The target is lipoprotein LpqH from Corynebacterium.

Target sequence: MTTSTFTRIIATGIALSCALSGCTKQEATGNQEEASQATASAIPHNATQQQESTGSAYLNGYQILPAGTHAVCSTFGETRTVIIGDMPSKNAASFIMDGRGVRALSIADAEDSVEFTEYTVPVQVTHENGILTVSGQAEGTRMLSGKSQLLPMTFVVSVACP

Starting minibinder sequence: MSEEEEIKEYQLKLYEKVLEILEEELKETDDPKIKEKIKEVYKIFEKLKNKGSNVSPKILKMHLKEYLKEVKKN

The predicted pose of the binder on its target:
Amino acid sequence: MTTSTFTRIIATGIALSCALSGCTKQEATGNQEEASQATASAIPHNATQQQESTGSAYLNGYQILPAGTHAVCSTFGETRTVIIGDMPSKNAASFIMDGRGVRALSIADAEDSVEFTEYTVPVQVTHENGILTVSGQAEGTRMLSGKSQLLPMTFVVSVACP
Amino acid sequence: MSEEEEIKEYQLKLYEKVLEILEEELKETDDPKIKEKIKEVYKIFEKLKNKGSNVSPKILKMHLKEYLKEVKKN
């Protein structure tokens, strides 16, 4: 059921077959990355950069990922992706951010989840002493006894990323 | 069977799909510089899979798209 959904979503969203040439190849942006040739941060991650780190997360004021939880920070271009938590735990947090802000975020525990994409939720971002923290409030989904309920939820996600 | 095993199986299938997409990109790309960059991206996702990193499908998909966009920029 839900597991099967993964396959269809991947096929439609990431299918780099012909049709999408758009956002994944170049059409999407006209792809002015020459401007980034201005030695912005693009050069430093000339390489894909992926490092292991630690982080933590709070959902609705409860710490769902304790301090020291394994995390991975990836940087490519202006984009940073952070993933905190490991299989098979239901508790996890991840986000993508760039120069515009937090593009997408997902955080969940056994009953509650928040997920948004495309900068649709205002998020506070601080990056001090090597700790990147993103926090905010968004509509989330609570699943109890097979029923879902939409309600506002708060989140705080912290990770030690450069 | 168990909920934990289902979560793990689901997550591993997500990663396997990403790796398949990257293998297809390698086949469709003739430029050796781009091929090398795609191989680097493959290793990044393979490492995430091997570490067992738990990531939502949407975040994983966007993560892959950003890497492929950057690989093809030059």
């Amino acid at each position: 059921m839900t597991t099967s959904t993964f396959t269809r979503i991947i096929a439609t969203g990431i299918a780099l077959s012909c049709a999408l040439s758009g956002c994944t190849k170049q059409e999407a942006t006209g792809n002015q990355e020459e401007a980034s040739q201005a030695t912005a941060s693009a050069i430093p991650h000339n390489a894909t950069q992926q490092q292991e780190s630690t982080g933590s997360a709070y959902l609705n004021g409860y710490q769902i990922l304790p301090a020291g939880t394994h995390a991975v920070c990836s940087t490519f271009g202006e984009t940073r992706t952070v993933i905190i938590g490991d299989m098979p735990s239901k508790n996890a947090a991840s986000f993508i951010m760039d120069g515009r802000g937090v593009r997408a975020l997902s955080i969940a525990d056994a009953e509650d989840s928040v997920e948004f994409t495309e900068y649709t939720v205002p998020v506070q971002v601080t990056h001090e002493n090597g700790i990147l923290t993103v926090s905010g409030q968004a509509e989330g989904t609570r699943m109890l006894s097979g029923k879902s309920q939409l309600l506002p939820m708060t989140f705080v996600v912290s990770v030690a990323c450069p | 069977m168990s909920e934990e095993e289902e979560i793990k199986e689901y997550q591993l299938k997500l990663y396997e799909k990403v790796l398949e997409i990257l293998e297809e990109e390698l086949k469709e790309t003739d430029d050796p510089k781009i091929k090398e960059k795609i191989k680097e991206v493959y290793k990044i996702f393979e490492k995430l899979k091997n570490k067992g990193s738990n990531v939502s499908p949407k975040i994983l998909k966007m993560h892959l798209k950003e890497y492929l966009k950057e690989v093809k920029k030059n």

All structures and outcomes here come from computation, and no affinity is measured.

Round 1 evaluates the binder substitution L48Q for its effect on binding, and the prediction is strongly favorable. In helix 2, L48 lies against target Q50, V72 and I83, whereas Q48 hydrogen-bonds to Q50. The binder repositions, bringing its S53 against target I83 and letting its Y67 hydrogen-bond to target S74. A polar amide plausibly suits this partly polar strand surface, although the benefit may come through the new pose. The variant becomes the current lead.

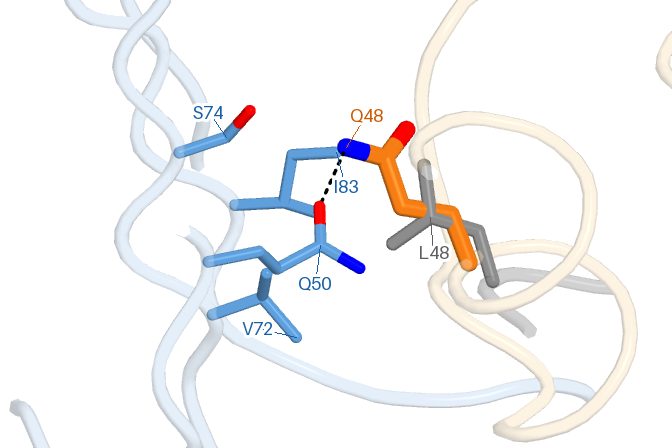
L48Q beside target Q50, V72, S74 and I83, with the old side chain gray, the new one orange and target residues blue. Dashes in these pictures mark polar contacts in a single prediction; the text goes by what most predictions agree on, which may be fewer bonds.

In round 2, E3G/E4R/E70D is annotated as a much worse predicted binder than the current lead. Glycine in helix 1 removes the salt bridge from E3 to target K90, while R4 retains contact with target P88. In helix 3, E70 rests on target F76 and G77 and hydrogen-bonds to T79 and the E78 backbone; the shorter D70 only grazes F76 and G77. Either loss could contribute, and the lead stands.

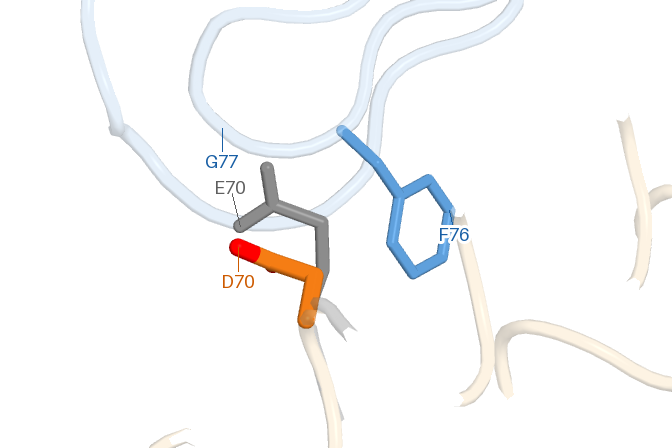
E70D near target F76 and G77, with the old binder laid onto the new pose.

The predicted affinity class for I44A/G52E/E66Q, in round 3, is severely compromised. In the lead, I44 of helix 2 contacts target T48 and F76, loop residue G52 forms a backbone hydrogen bond with target M87, and E66 of helix 3 pairs with target R103. The variant cannot be placed on the target with confidence, so the responsible substitution is unknown. It is discarded.

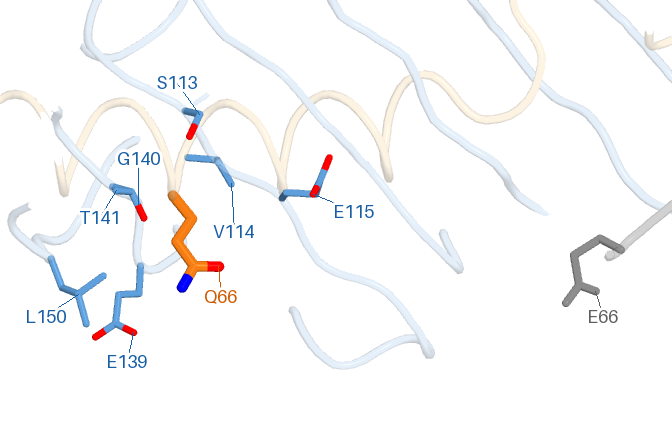
E66Q with target S113, V114 and E115 among the residues drawn, the variant laid onto the earlier design's pose.

In round 4, the M62F/H63Q variant's predicted affinity increases. In helix 3, F62 keeps the methionine's contacts with target I96, R103 and T117 and adds A104, suggesting that a ring covers this patch well. Q63 still touches target T81 but lacks the histidine's hydrogen bond; binder Y67 now bonds to T81. Binder Q48 exchanges its bond to target Q50 for contact with I83, so that bond appears dispensable. Both substitutions enter the current lead, their separate contributions unresolved.

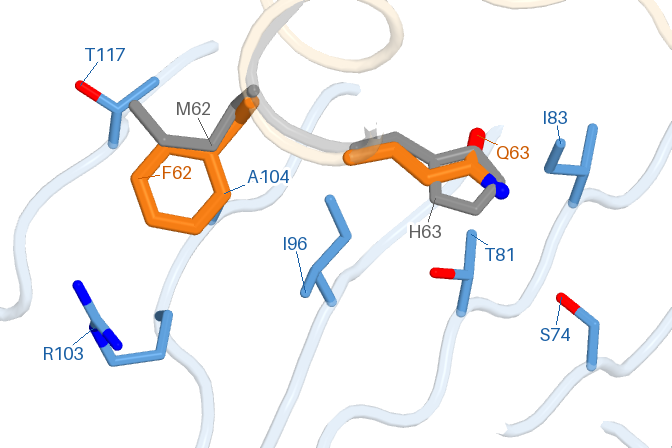
M62F/H63Q among target T81, I96, R103, A104 and T117, with the old binder laid onto the new pose.

Round 5 evaluates K43Q, and the predicted effect on binding is neutral. K43 in helix 2 only brushes target Q50, and Q43 has no consistent partner. Binder E40 and I44 also lose their links to target T48, at no evident cost. Position 43 appears peripheral, and the lead is unchanged.

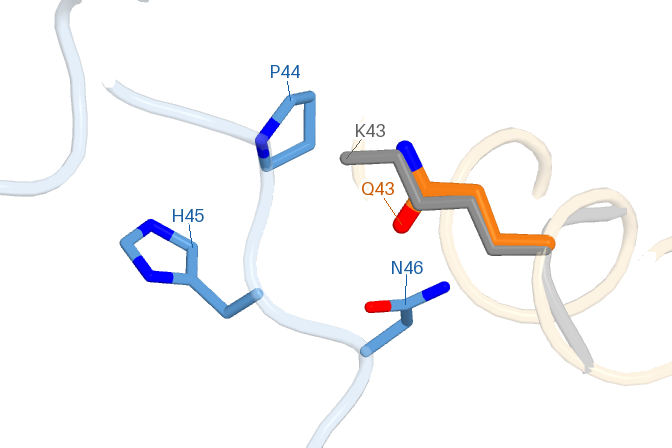
K43Q with target P44, H45 and N46, the old binder laid onto the new pose.

Round 6 annotates N54Y/E66M as probably neutral for predicted binding. In the loop, Y54 preserves the asparagine's hydrogen bonds to the backbone of target G85 and S89, along with contacts to D86, M87 and A92. M66 gives up the salt bridge to target R103, while binder K73 gains one to target E78. The R103 pairing thus seems expendable in this combination. Neither substitution is retained.

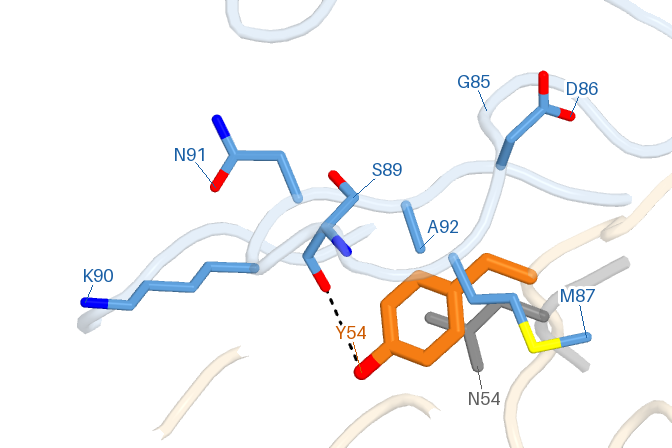
N54Y beside target G85, D86, M87, S89 and A92.

For V41I/K51Q/E70Q in round 7, the computed affinity class is essentially unaltered. Isoleucine at position 41 touches target F76 as valine does. Q51, also in helix 2, stays against target E52 without the lysine's salt bridge. Q70 keeps only the F76 contact, losing the bond to the target E78 backbone but also the like-charge proximity to E78. These effects may offset each other, and the lead remains.

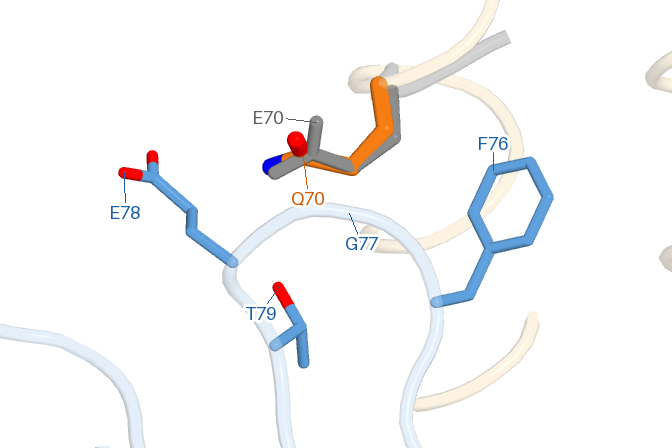
E70Q near target F76, G77, E78 and T79, with the old binder laid onto the new pose.

The E3D/K61E/E70Q variant of round 8 maintains about the same predicted affinity. D3 still forms a salt bridge with target K90, and the charge reversal at position 61 in helix 3 trades contact with target I14 for I10. Here Q70 keeps target F76, G77 and the backbone bond to E78, suggesting that an amide can stand in for the carboxylate. Nothing is carried forward.

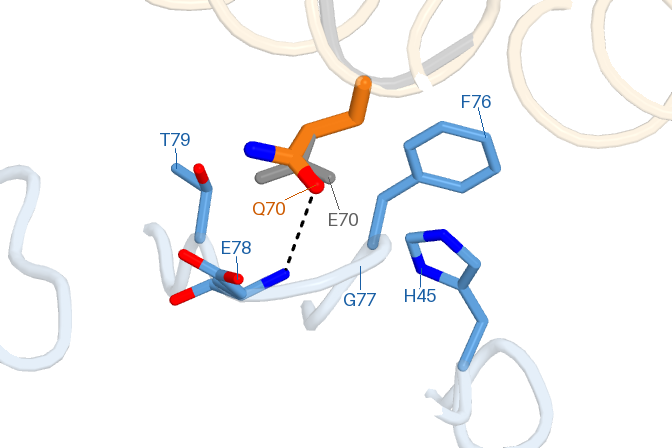
E70Q with target H45, F76, G77, E78 and T79, the old binder laid onto the new pose.

Round 9 evaluates Y10I/E70L, and the call on predicted binding is unfavorable. Y10 in helix 1 touches target I10 and hydrogen-bonds to its backbone; isoleucine does neither. L70 retains only target F76, and binder I44 loses its backbone bond to target Q50. Because Q70 is tolerated with equally sparse contacts in round 7, the cost may lie in losing the tyrosine or in putting a nonpolar group beside a polar loop. The lead is kept.

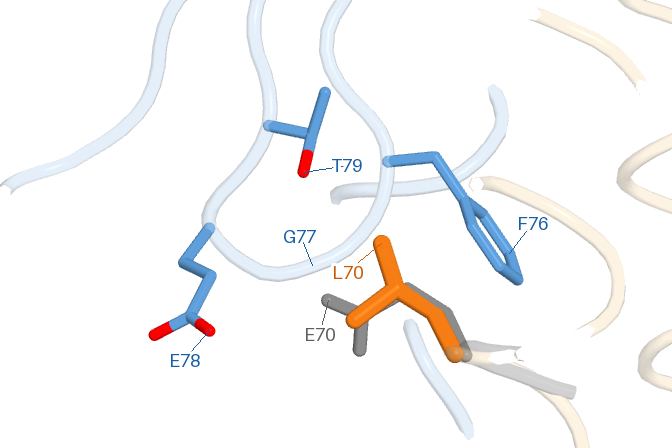
E70L near target F76, G77, E78 and T79, with the old binder laid onto the new pose.

In round 10, the annotation for Q63D/E70F/K72L is a far weaker predicted binder. In the lead's helix 3, Q63 touches target T81, E70 engages the target F76–E78 stretch, and K72 has no regular partner. No reliable complex emerges for the variant, so contacts cannot explain the result. A charge against the strands or a bulky ring at the loop might interfere. The variant is dropped.

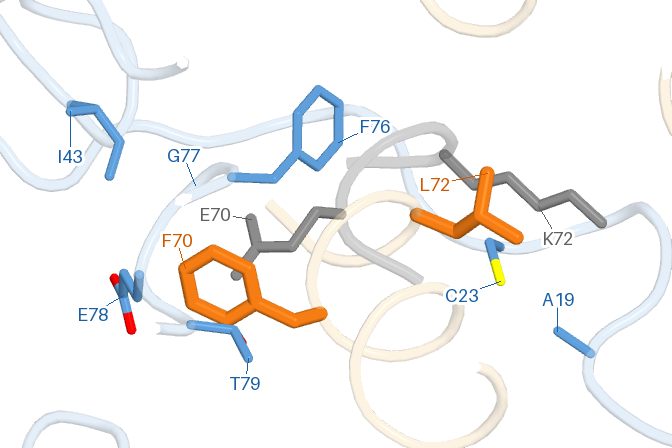
E70F/K72L with target F76, G77, E78 and T79 among the residues drawn, the variant laid onto the earlier design's pose.

Round 11 places E40K/Q48M in the compromised class for predicted affinity. E40 in helix 2 hydrogen-bonds to target T48 and touches F76, whereas K40 merely skims F76. M48 contacts target I83 as glutamine does, but binder Y67 loses its bond to target S74. The result fits a preference for glutamine over nonpolar residues at position 48, though the charge reversal could equally be responsible. The lead stands.

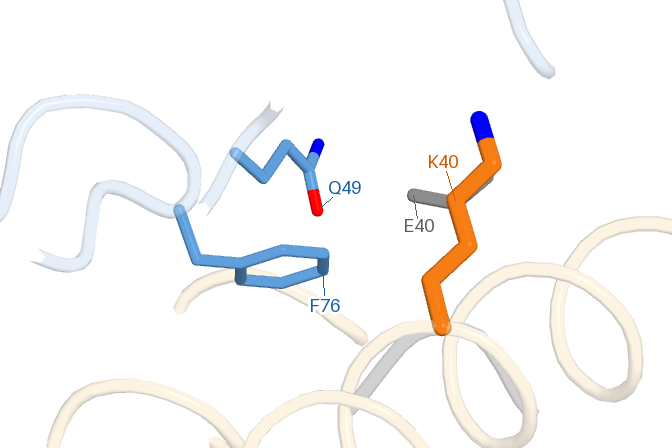
E40K near target Q49 and F76, with the old binder laid onto the new pose.

In round 12, the E25P/F62L variant's modelled affinity is roughly maintained. Position 25 in helix 1 makes no lasting target contact with either residue. L62 keeps target I96 and R103 but no longer reaches A104 or T117, while binder K58 gains a salt bridge to target E115. A smaller hydrophobic residue therefore seems acceptable, but the lead keeps F62.

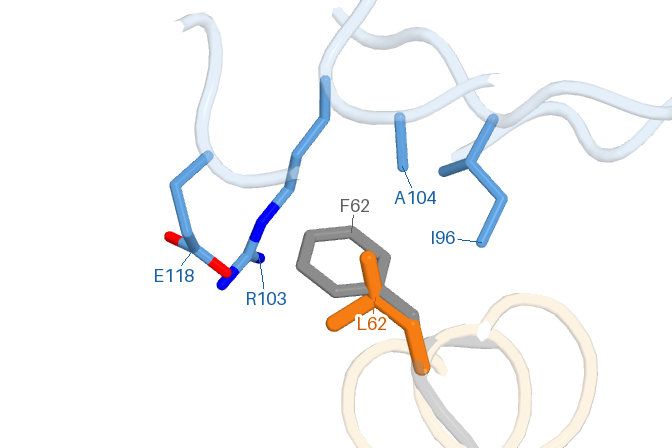
F62L among target I96, R103, A104 and E118, with the old binder laid onto the new pose.

Round 13 evaluates E4F/G52R/S53K, with a neutral prediction for binding. F4 adds target K90 to the existing P88 contact, and R52 preserves the backbone bond to target M87, so glycine is not obligatory there. Where S53 touches only target I83, K53 also reaches V72, bonds to the H70 and G85 backbone, and forms a salt bridge with D86. These additions bring no computed gain and are not adopted.

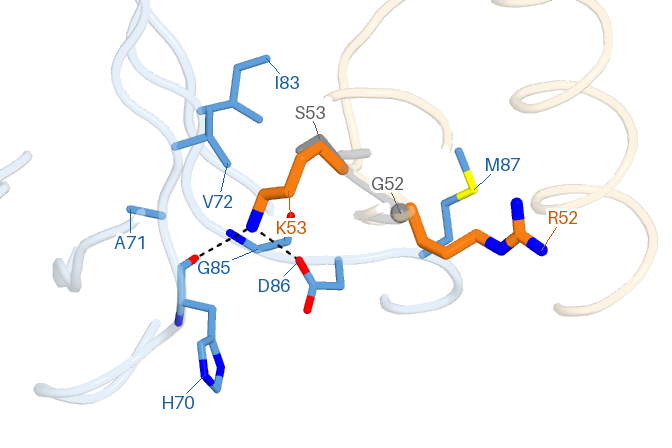
S53K/G52R beside target H70, V72, I83, G85, D86 and M87, with the old binder laid onto the new pose.

The annotation for V18S/E40D/S53D in round 14 is little change in predicted binding. Position 18 in helix 1 stays clear of the target, and the shorter D40 loses the hydrogen bond to target T48. D53 touches target V72 and I83 but approaches the like-charged D86. New salt bridges from binder K47 and K58 to target E52 and E115, respectively, may compensate. Position 53 seems to tolerate either charge, and the lead is unchanged.

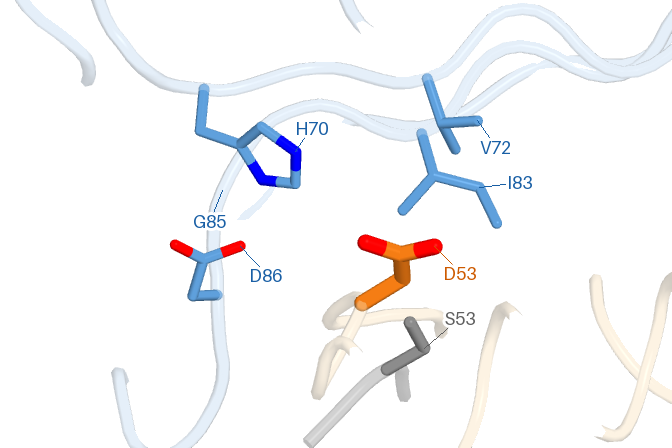
S53D near target H70, V72, I83, G85 and D86.

For S53I/I59T in round 15, the predicted affinity class is compromised. I53 spreads over target H70–V72 and I83–G85. In helix 3, I59 covers target I96, A104, L105 and S106, whereas T59 keeps only I96 of these and hydrogen-bonds to S94. Binder I7, L12 and Y15 also lose contact with the target M87–P88 loop. Reduced hydrophobic burial at position 59, or displacement by the branched I53, could explain the decline. Both are rejected.

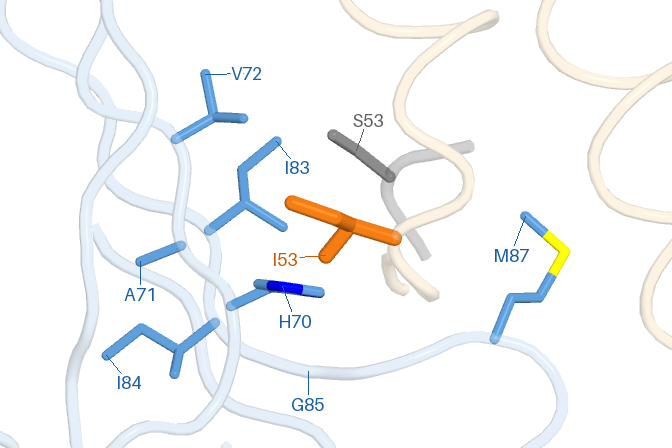
S53I against target H70, A71, V72, I83, I84 and G85, with the old binder laid onto the new pose.

In round 16, the E40Q/V41A/N54Y variant's predicted affinity increases. Q40 keeps the hydrogen bond to target T48 and lies against it, leaving F76, which the smaller A41 still touches. Y54 retains the backbone bond to target G85 but not the bond to S89. As the pose adjusts, binder I44 gains target Q50 and S74, and binder Q63 gains target I96. N54Y is also present in the neutral round 6, so the benefit may stem from helix 2 reseating or from the combination. This variant becomes the current lead.

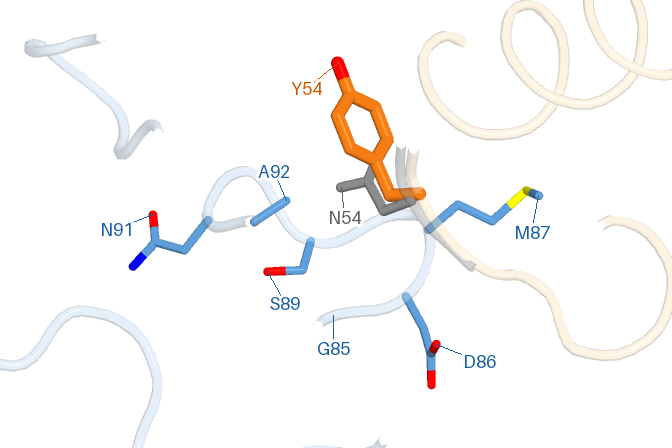
N54Y among target G85, D86, M87, S89, N91 and A92.

Round 17 evaluates L12F/K51E, and the prediction for binding is unfavorable. F12 in helix 1 loses the leucine's contact with target M87, as does neighboring binder Y15. E51 replaces the salt bridge to target E52 with a like-charge approach. Since uncharged Q51 is tolerated in round 7, repulsion or the loosened M87 contact is a likelier cause than the missing bridge alone. The lead is retained.

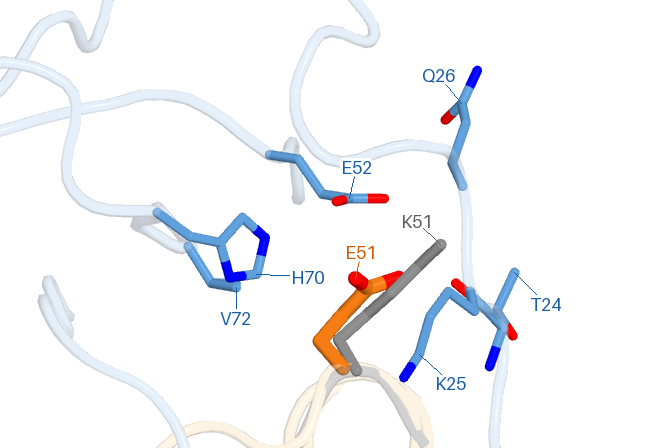
K51E with target E52, H70 and V72 among the residues drawn, the old binder laid onto the new pose.

The best design overall is that of round 16, carrying E40Q/V41A/L48Q/N54Y/M62F/H63Q. Its interface is modelled with confidence, and its predicted binding is far better than that of the starting design.

Final sequence: MSEEEEIKEYQLKLYEKVLEILEEELKETDDPKIKEKIKQAYKIFEKQKNKGSYVSPKILKFQLKEYLKEVKKN

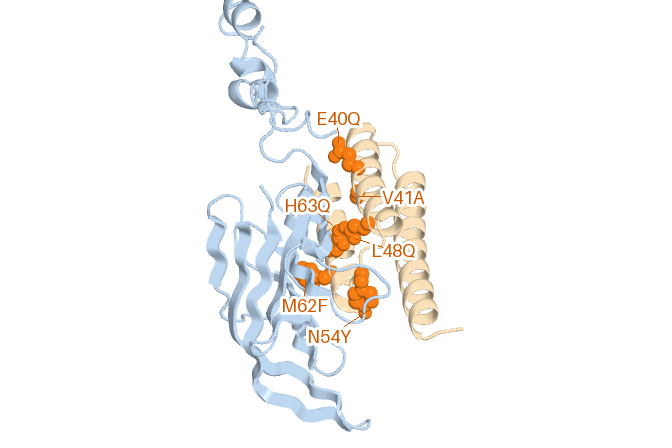
The final complex, with the target pale blue, the binder pale orange and side chains that differ from the start as orange spheres.

The predictions favor a binder that covers the target's strands and holds the loops beside them. In helix 3, they favor hydrophobic residues at 59 and 62 over target I96 and its neighbors, with Q63 and Y67 at target T81. Position 70 suits glutamate or glutamine beside target F76–T79. In helix 2, they favor glutamine at 48, the only gain isolated to one substitution, with I44 near target F76 and the Q40/A41 pair by target T48 and F76. The binder loop at 52–54 supplies backbone bonds to target M87 and G85 and accepts several side chains. Helix 1 contributes L12 and Y15 against target M87 and an acidic residue at 3 for target K90.

The predictions disfavor variants that shrink I44 or I59, remove Y10, enlarge L12, or carry acidic residues at 51, 52 or 63. The same holds for lysine at 40, methionine at 48, isoleucine at 53, and aspartate or a nonpolar residue at 70. Each of these appears only alongside other substitutions, so the individual cautions remain inferences.